The target was a RusA family crossover junction endodeoxyribonuclease from Cyanophyceae.

Target sequence: MTVRQEAEKYWLSEQKATTGFVMLQVTYFYDAIAIDVDNIVKPIQDAIIGLAYVDDDQITDVLVRKRNLSSNFRIENMTSTLAEGFSRGNEFLHIVVTDAPDQEVLI

Starting binder sequence: SEEEEEEEDYEEYMRALEEPGEVTGTLEQFQRVLRARMRRDPAFRAYMLERGIAEYDPATGNYRFRDRRRRQ

The two are predicted to dock like this:
Amino acid sequence: MTVRQEAEKYWLSEQKATTGFVMLQVTYFYDAIAIDVDNIVKPIQDAIIGLAYVDDDQITDVLVRKRNLSSNFRIENMTSTLAEGFSRGNEFLHIVVTDAPDQEVLI
Amino acid sequence: SEEEEEEEDYEEYMRALEEPGEVTGTLEQFQRVLRARMRRDPAFRAYMLERGIAEYDPATGNYRFRDRRRRQ
């Protein structure tokens, strides 16, 4: 009860402010063929994670991943932006900001 | 200038990433965005430096993100 009561007071005090929680997703599509790899990937992943703090107050979830560009991907939501990235034929970063997931769900 | 170009790239990324947003780019372009953010945000800069993600390069007066020794 006390914890719920404090949450309700906090929620009410924030109610007049615009809420815009977001999720940040970053996929690094790397190309192992032309460039080896090893000492570059970690600094890039760390830098991408660091970028996730640009809007700390609004970012509730961050997903950072890398994928080998030569893989066969099953893509459930191919956007024109992602398709353009693939069409270049070289490694690239794909960065997406979406609405935050349901804050009452933990997977 | 290099700094102006980095600020323009940063602003382009931030506009493209307004919710909902999406962008692609090269690793070099992304690094330019990060340098601009480091100039704007002391806490982010401290994070990047303390983690060893970036380091200040006195020869250029800017930040670099990795030893070019990708090849060791």

All structures and binding effects described here were computed, not measured.

Trial 1 introduced E19Q+G25M. The predicted effect on binding, judged against the starting design, was an improvement. E19, in the binder's first helix, had rested on target V22 near the like-charged D99, whereas Q19 made no steady contact. M25, in the binder's strand, kept the glycine's backbone hydrogen bond to target L93 and added packing on I95. Either charge relief or the new hydrophobic contact could have helped. The variant became the incumbent.

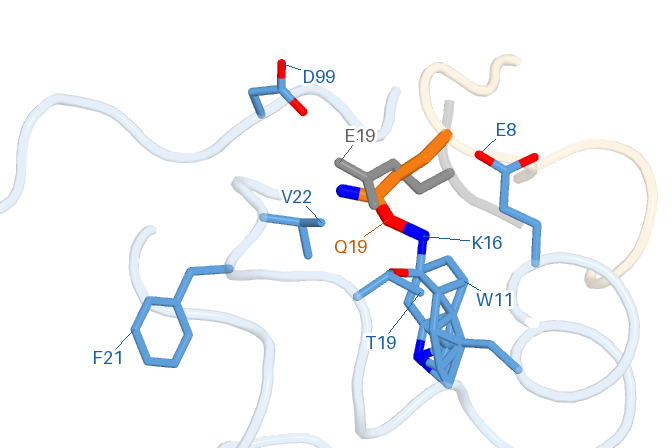
E19Q near target V22 and D99, with the old side chain gray, the new one orange and target residues blue. The close-ups each come from a single predicted structure, whose polar contacts are dashed; the text counts only contacts that most of the models share.

Trial 2 tested L17N+F30Q+L34F. Relative to the incumbent, the set was predicted to strongly disfavor complex formation, and it was dropped. No reliable pose emerged. In the second helix, F30 had lain against target I48, L51 and L93, and L34 against A47 and L51, while L17 only grazed V97. A polar glutamine and a bulkier neighbor may have suited this nonpolar patch poorly.

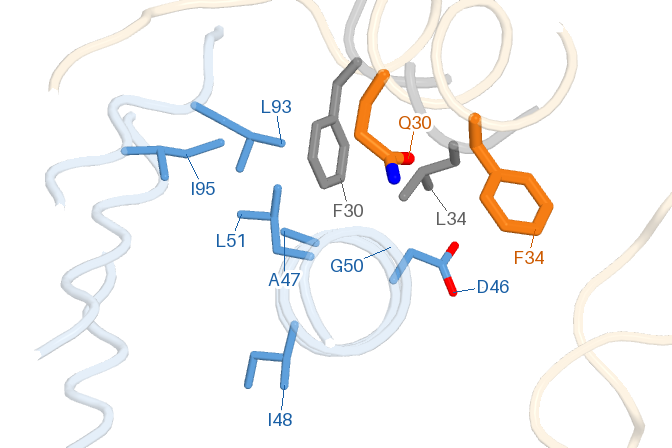
F30Q and L34F with target A47, I48, L51 and L93.

Trial 3, E22S+Q29M, was computed to be unfavorable for binding and was not kept. From the binder's strand, E22 had hydrogen-bonded to target T79 and H94 and packed on them, T81 and V96. The shorter serine bonded to T81 instead and packed only on V96, and binder T24 lost its bond to target R88. Position 29 made no steady contact either way, so the lost reach at 22 seemed the likelier cause.

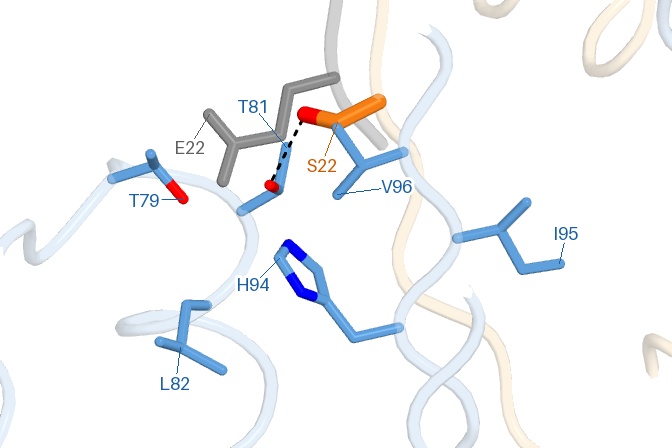
E22S among target T79, T81, H94 and V96.

In trial 4, the binder bearing Y47Q+R68N was predicted to hold the target about as well as the incumbent, which stayed. Y47, in the third helix, had bonded to the backbone of target D46 and packed on G50, and loop residue R68 had rested on target N39. Both replacements made only glancing contact. New hydrogen bonds elsewhere, including binder Q19 to target D99, may have offset the losses.

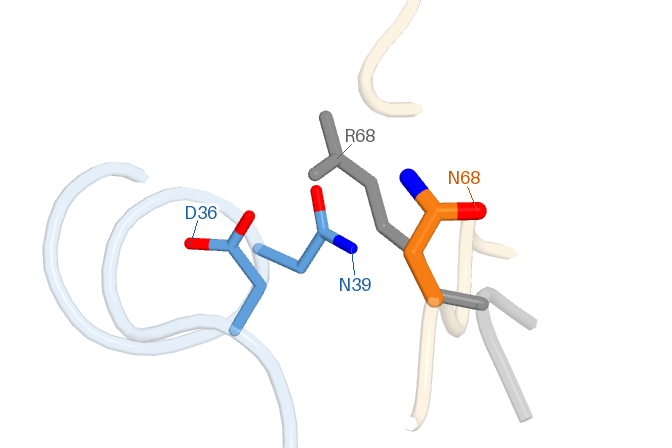
R68N beside target D36 and N39.

For trial 5, G21W+R68Q, the takeaway was that modelled binding deteriorated sharply, and the pair was discarded. W21 kept the backbone hydrogen bond to target V97, and Q68 even added a bond to target N39, so these contacts did not explain the result. The pose shifted, possibly because tryptophan was hard to accommodate in the loop leading into the strand.

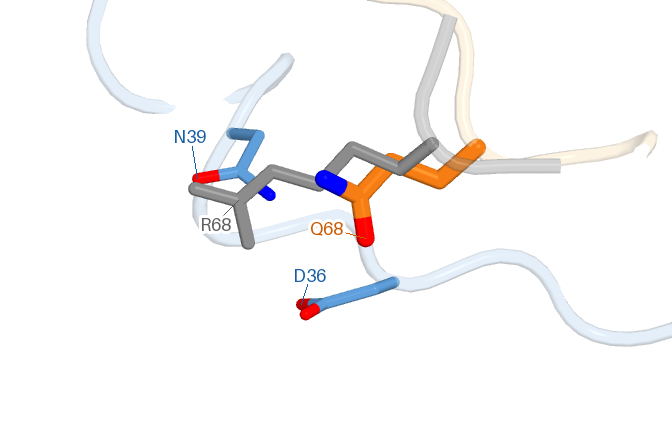
R68Q beside target D36 and N39.

Trial 6 made E22D+F30W. The computed effect on binding was a large reduction, and the incumbent stood. The variant had no trustworthy pose. Aspartate preserved the charge but may have been too short for target T79 and H94, while tryptophan may have crowded the space by I48, L51 and L93. The two effects could not be separated.

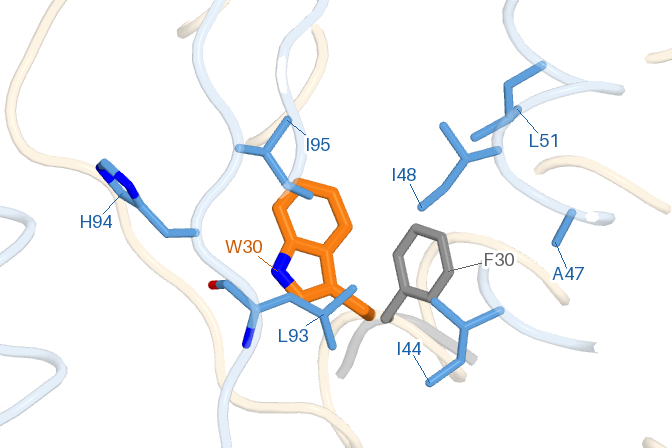
F30W near target I48, L51 and L93, with the variant laid onto the earlier pose.

In trial 7, E18F+I53Y seemed in the model to leave complex formation largely unaffected, and was not adopted. Position 18 had no steady partner before or after. The binder's loop residue 53 traded packing on target D46 for P43 as the pose shifted. Binder M25 and L27 gained contact with target L93, perhaps balancing losses such as the salt bridge from binder R37 to target D55.

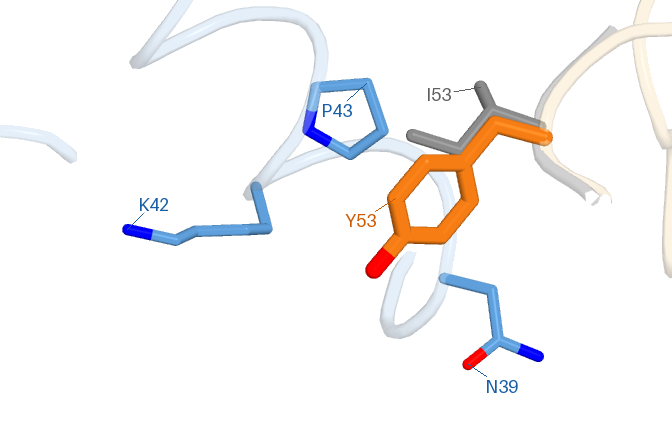
I53Y near target N39, K42 and P43.

Trial 8, E18D+E22I, was predicted to be highly unfavorable and was rejected. No dependable pose was found. E18 had made no steady contact, which pointed suspicion at position 22: isoleucine suits a strand, but its side chain could not replace the hydrogen bonds to target T79 and H94.

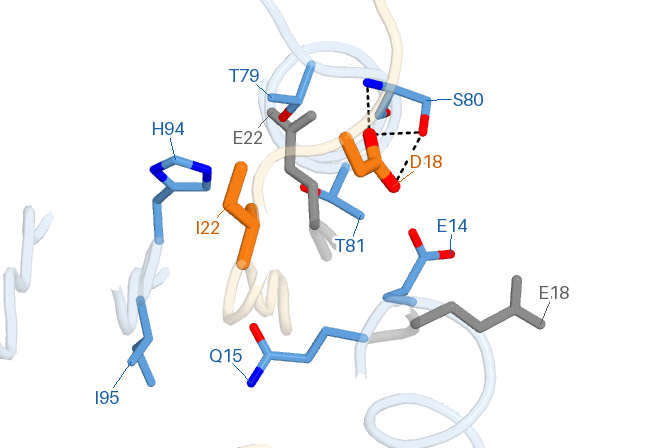
E22I and E18D with target E14, Q15, T79, T81 and H94.

In trial 9, the binder carrying M25L+F30L+R37A was expected to bind about as well as the incumbent, which was retained. L25 kept the backbone bond to target L93 but lost I95, and L30 reached only L93. A37 gave up the salt bridge to target D55 and the packing on V54, and merely brushed L51. Binder L27 gained target Y28. The contacts did not explain why so much loss was tolerated, though leucine preserved the hydrophobic character at 25 and 30.

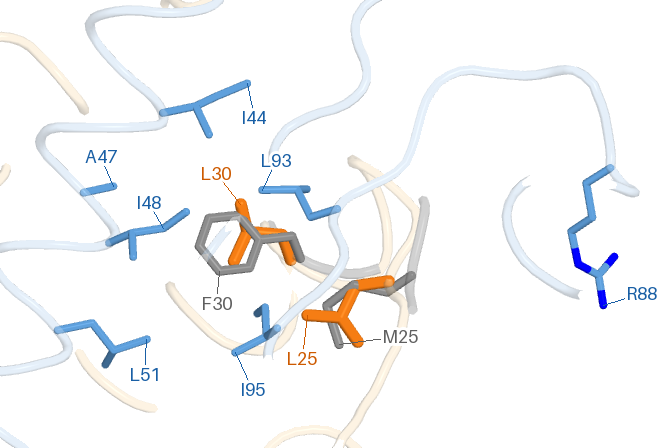
F30L and M25L near target I48, L51, L93 and I95.

With G21A+R71A in trial 10, predicted binding held steady, and neither change was carried forward. A21 maintained the backbone bond to target V97, and position 71, in the tail, had no steady contact in either form. A methyl group apparently fitted at the entrance to the strand.

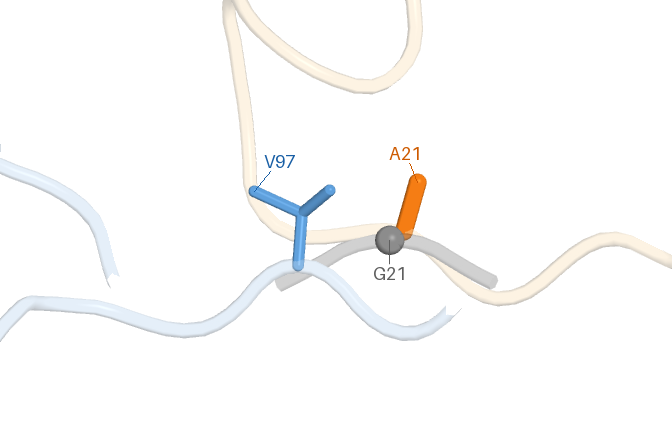
G21A next to target V97.

Trial 11 introduced Y13F+L27I. The modelled effect on binding was an improvement, making this the new incumbent. In the first helix, Y13 had only skimmed target L51 and I95, whereas F13 packed on I95. At the start of the second helix, residue 27 moved from target I40 and I44 to Y28 and L93. Shedding a hydroxyl near nonpolar residues may have helped, but neither change was tested alone.

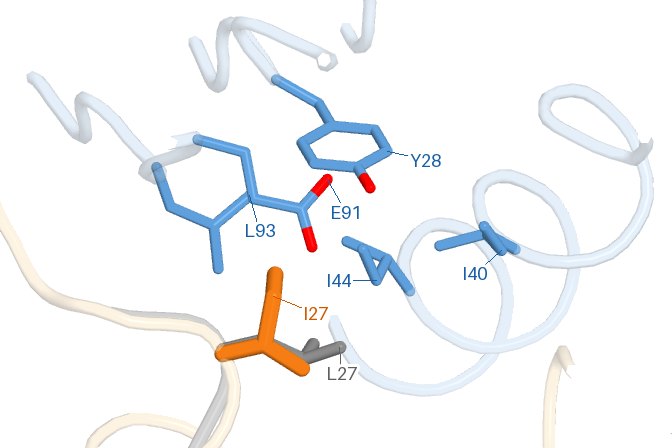
L27I among target Y28, I40, I44 and L93.

In trial 12, E7Q+E22I was predicted to weigh heavily against complex formation, and was set aside. Again no credible pose formed. E7 had no steady target contact. E22I had now given this result with different partner changes, strengthening the inference that the glutamate's bonds to target T79 and H94 mattered.

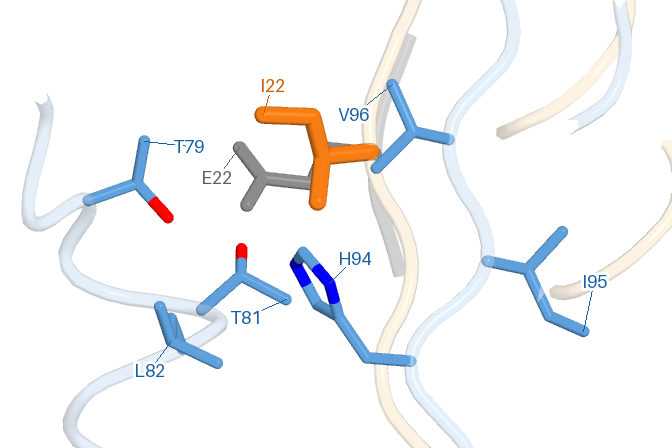
E22I among target T79, T81, H94 and V96.

Trial 13, D9L+P20G+I27L, was computed to be favorable and became the incumbent. Position 9 had no steady target contact before or after, and G20 lost the proline's faint touch on target V97. The restored L27 packed on target I44 and L93 and made a backbone hydrogen bond to E91. The pose shifted, bringing binder A43 onto target V54, and binder R68 and R69 onto target N39 and D36, respectively. Glycine may have let the binder settle differently. Since both swaps at 27 accompanied gains, neither residue was shown to be superior.

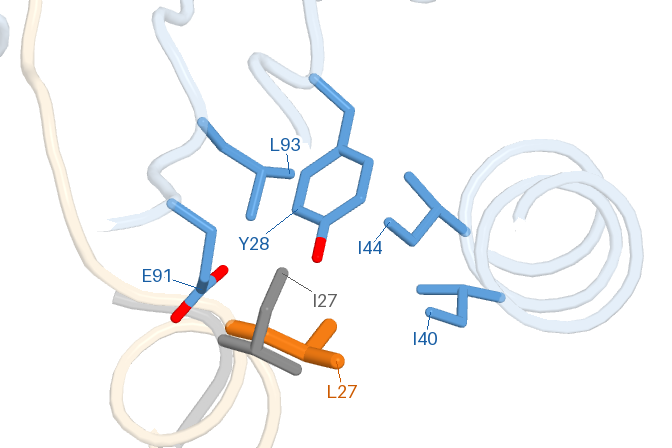
I27L among target Y28, I44, E91 and L93.

In trial 14, the binder bearing F13Y+L17K+F30Y was predicted to bind far worse than the incumbent, and was dropped. It took a different pose. L17 had packed on target I95 and V97, and F30 on I44, A47, I48, L93 and I95. Now Y30 bonded to the backbone of target F73 and I75, while Y13 and K17 only grazed the region around target E76. Added charge and hydroxyl groups probably made the original hydrophobic face costlier to bury.

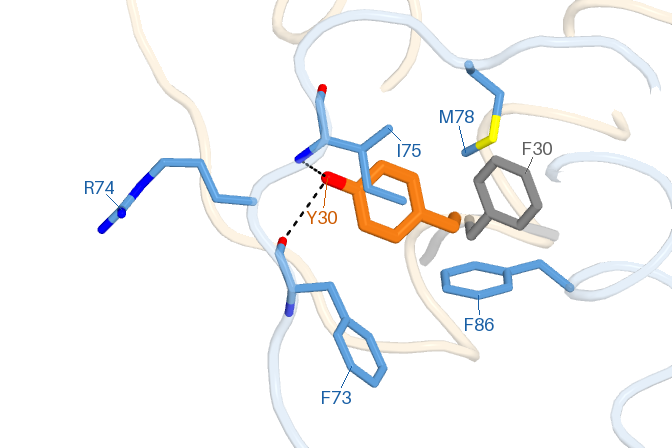
F30Y by target F73, I75, M78 and F86, with the old binder laid onto the new pose.

With A43K+Y47A+I53E in trial 15, modelled binding deteriorated, and the incumbent remained. K43 lost target V54, A47 of the binder lost target D46 and G50, and E53 left target D46 for glancing contact with K42 and P43. The pose shifted, and binder L27 and F30 lost target I44 and I48, respectively. Y47Q had been tolerated, so the combined loss of packing was a likelier cause than the missing tyrosine alone.

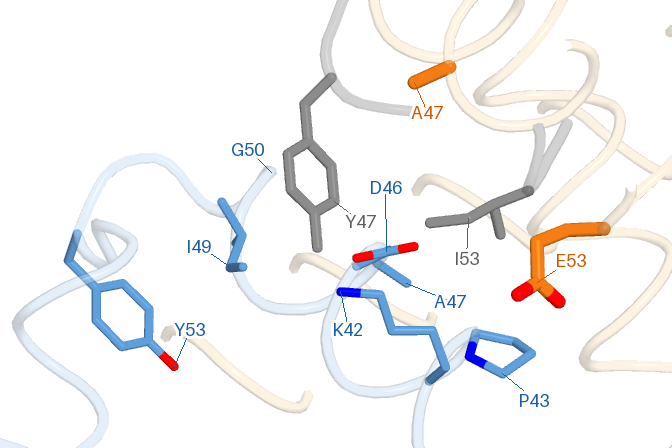
I53E and Y47A near target K42, P43, D46 and G50.

Trial 16 tested E22K+L27Y+R69L. The predicted effect on binding was a large reduction, and the set was not kept. K22 still packed on target T79, T81 and V96 but lost the hydrogen bonds to T79 and H94. Y27 kept target I44 but lost L93 and E91, and L69 let go of target D36, N39 and I40. The pose shifted, and any of these losses could have contributed.

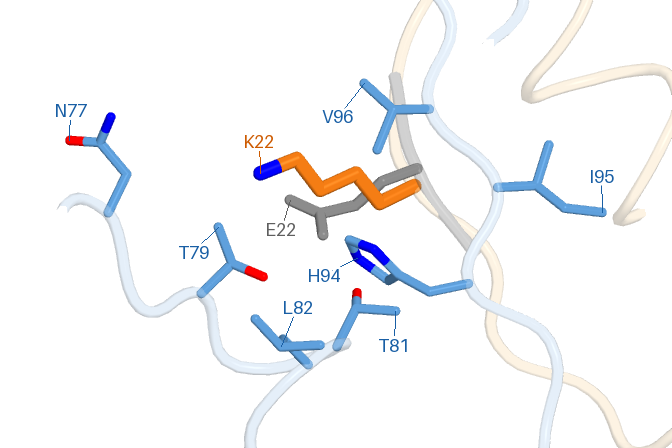
E22K among target T79, T81, H94 and V96.

The best design came from trial 13 and carried D9L+Y13F+E19Q+P20G+G25M. It had a confidently modelled interface and was predicted to bind far better than the start.

Final binder sequence: SEEEEEEELYEEFMRALEQGGEVTMTLEQFQRVLRARMRRDPAFRAYMLERGIAEYDPATGNYRFRDRRRRQ

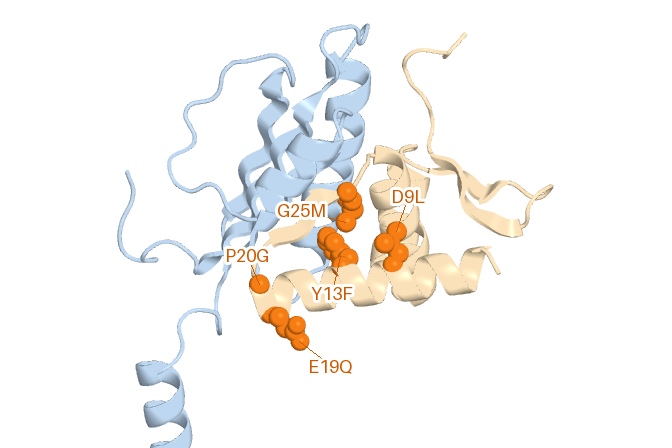
The final complex, with the target pale blue, the binder pale orange and side chains that differ from the start as orange spheres.

The predictions favored a binder whose residues 21, 23 and 25 paired through the backbone with target V97, I95 and L93. They favored glutamate at 22, reaching target T79 and H94: every variant that replaced it fared worse, although each carried other changes. Hydrophobic side chains at 17, 23, 25, 27, 30 and 34 covered the target's nonpolar face around I44, A47, I48, L93, I95 and V97, with phenylalanine or leucine acceptable at 30. Binder A43, F44, Y47 and I53 extended the packing over target D46, G50, L51 and V54, while R68 and R69 lay around target N39. As inferences from combined changes, the predictions argued against an acid at 19 near target D99, bulk at 21, polar residues at 17, polar or larger residues at 30, and stripping the packing from 43, 47 and 53 together.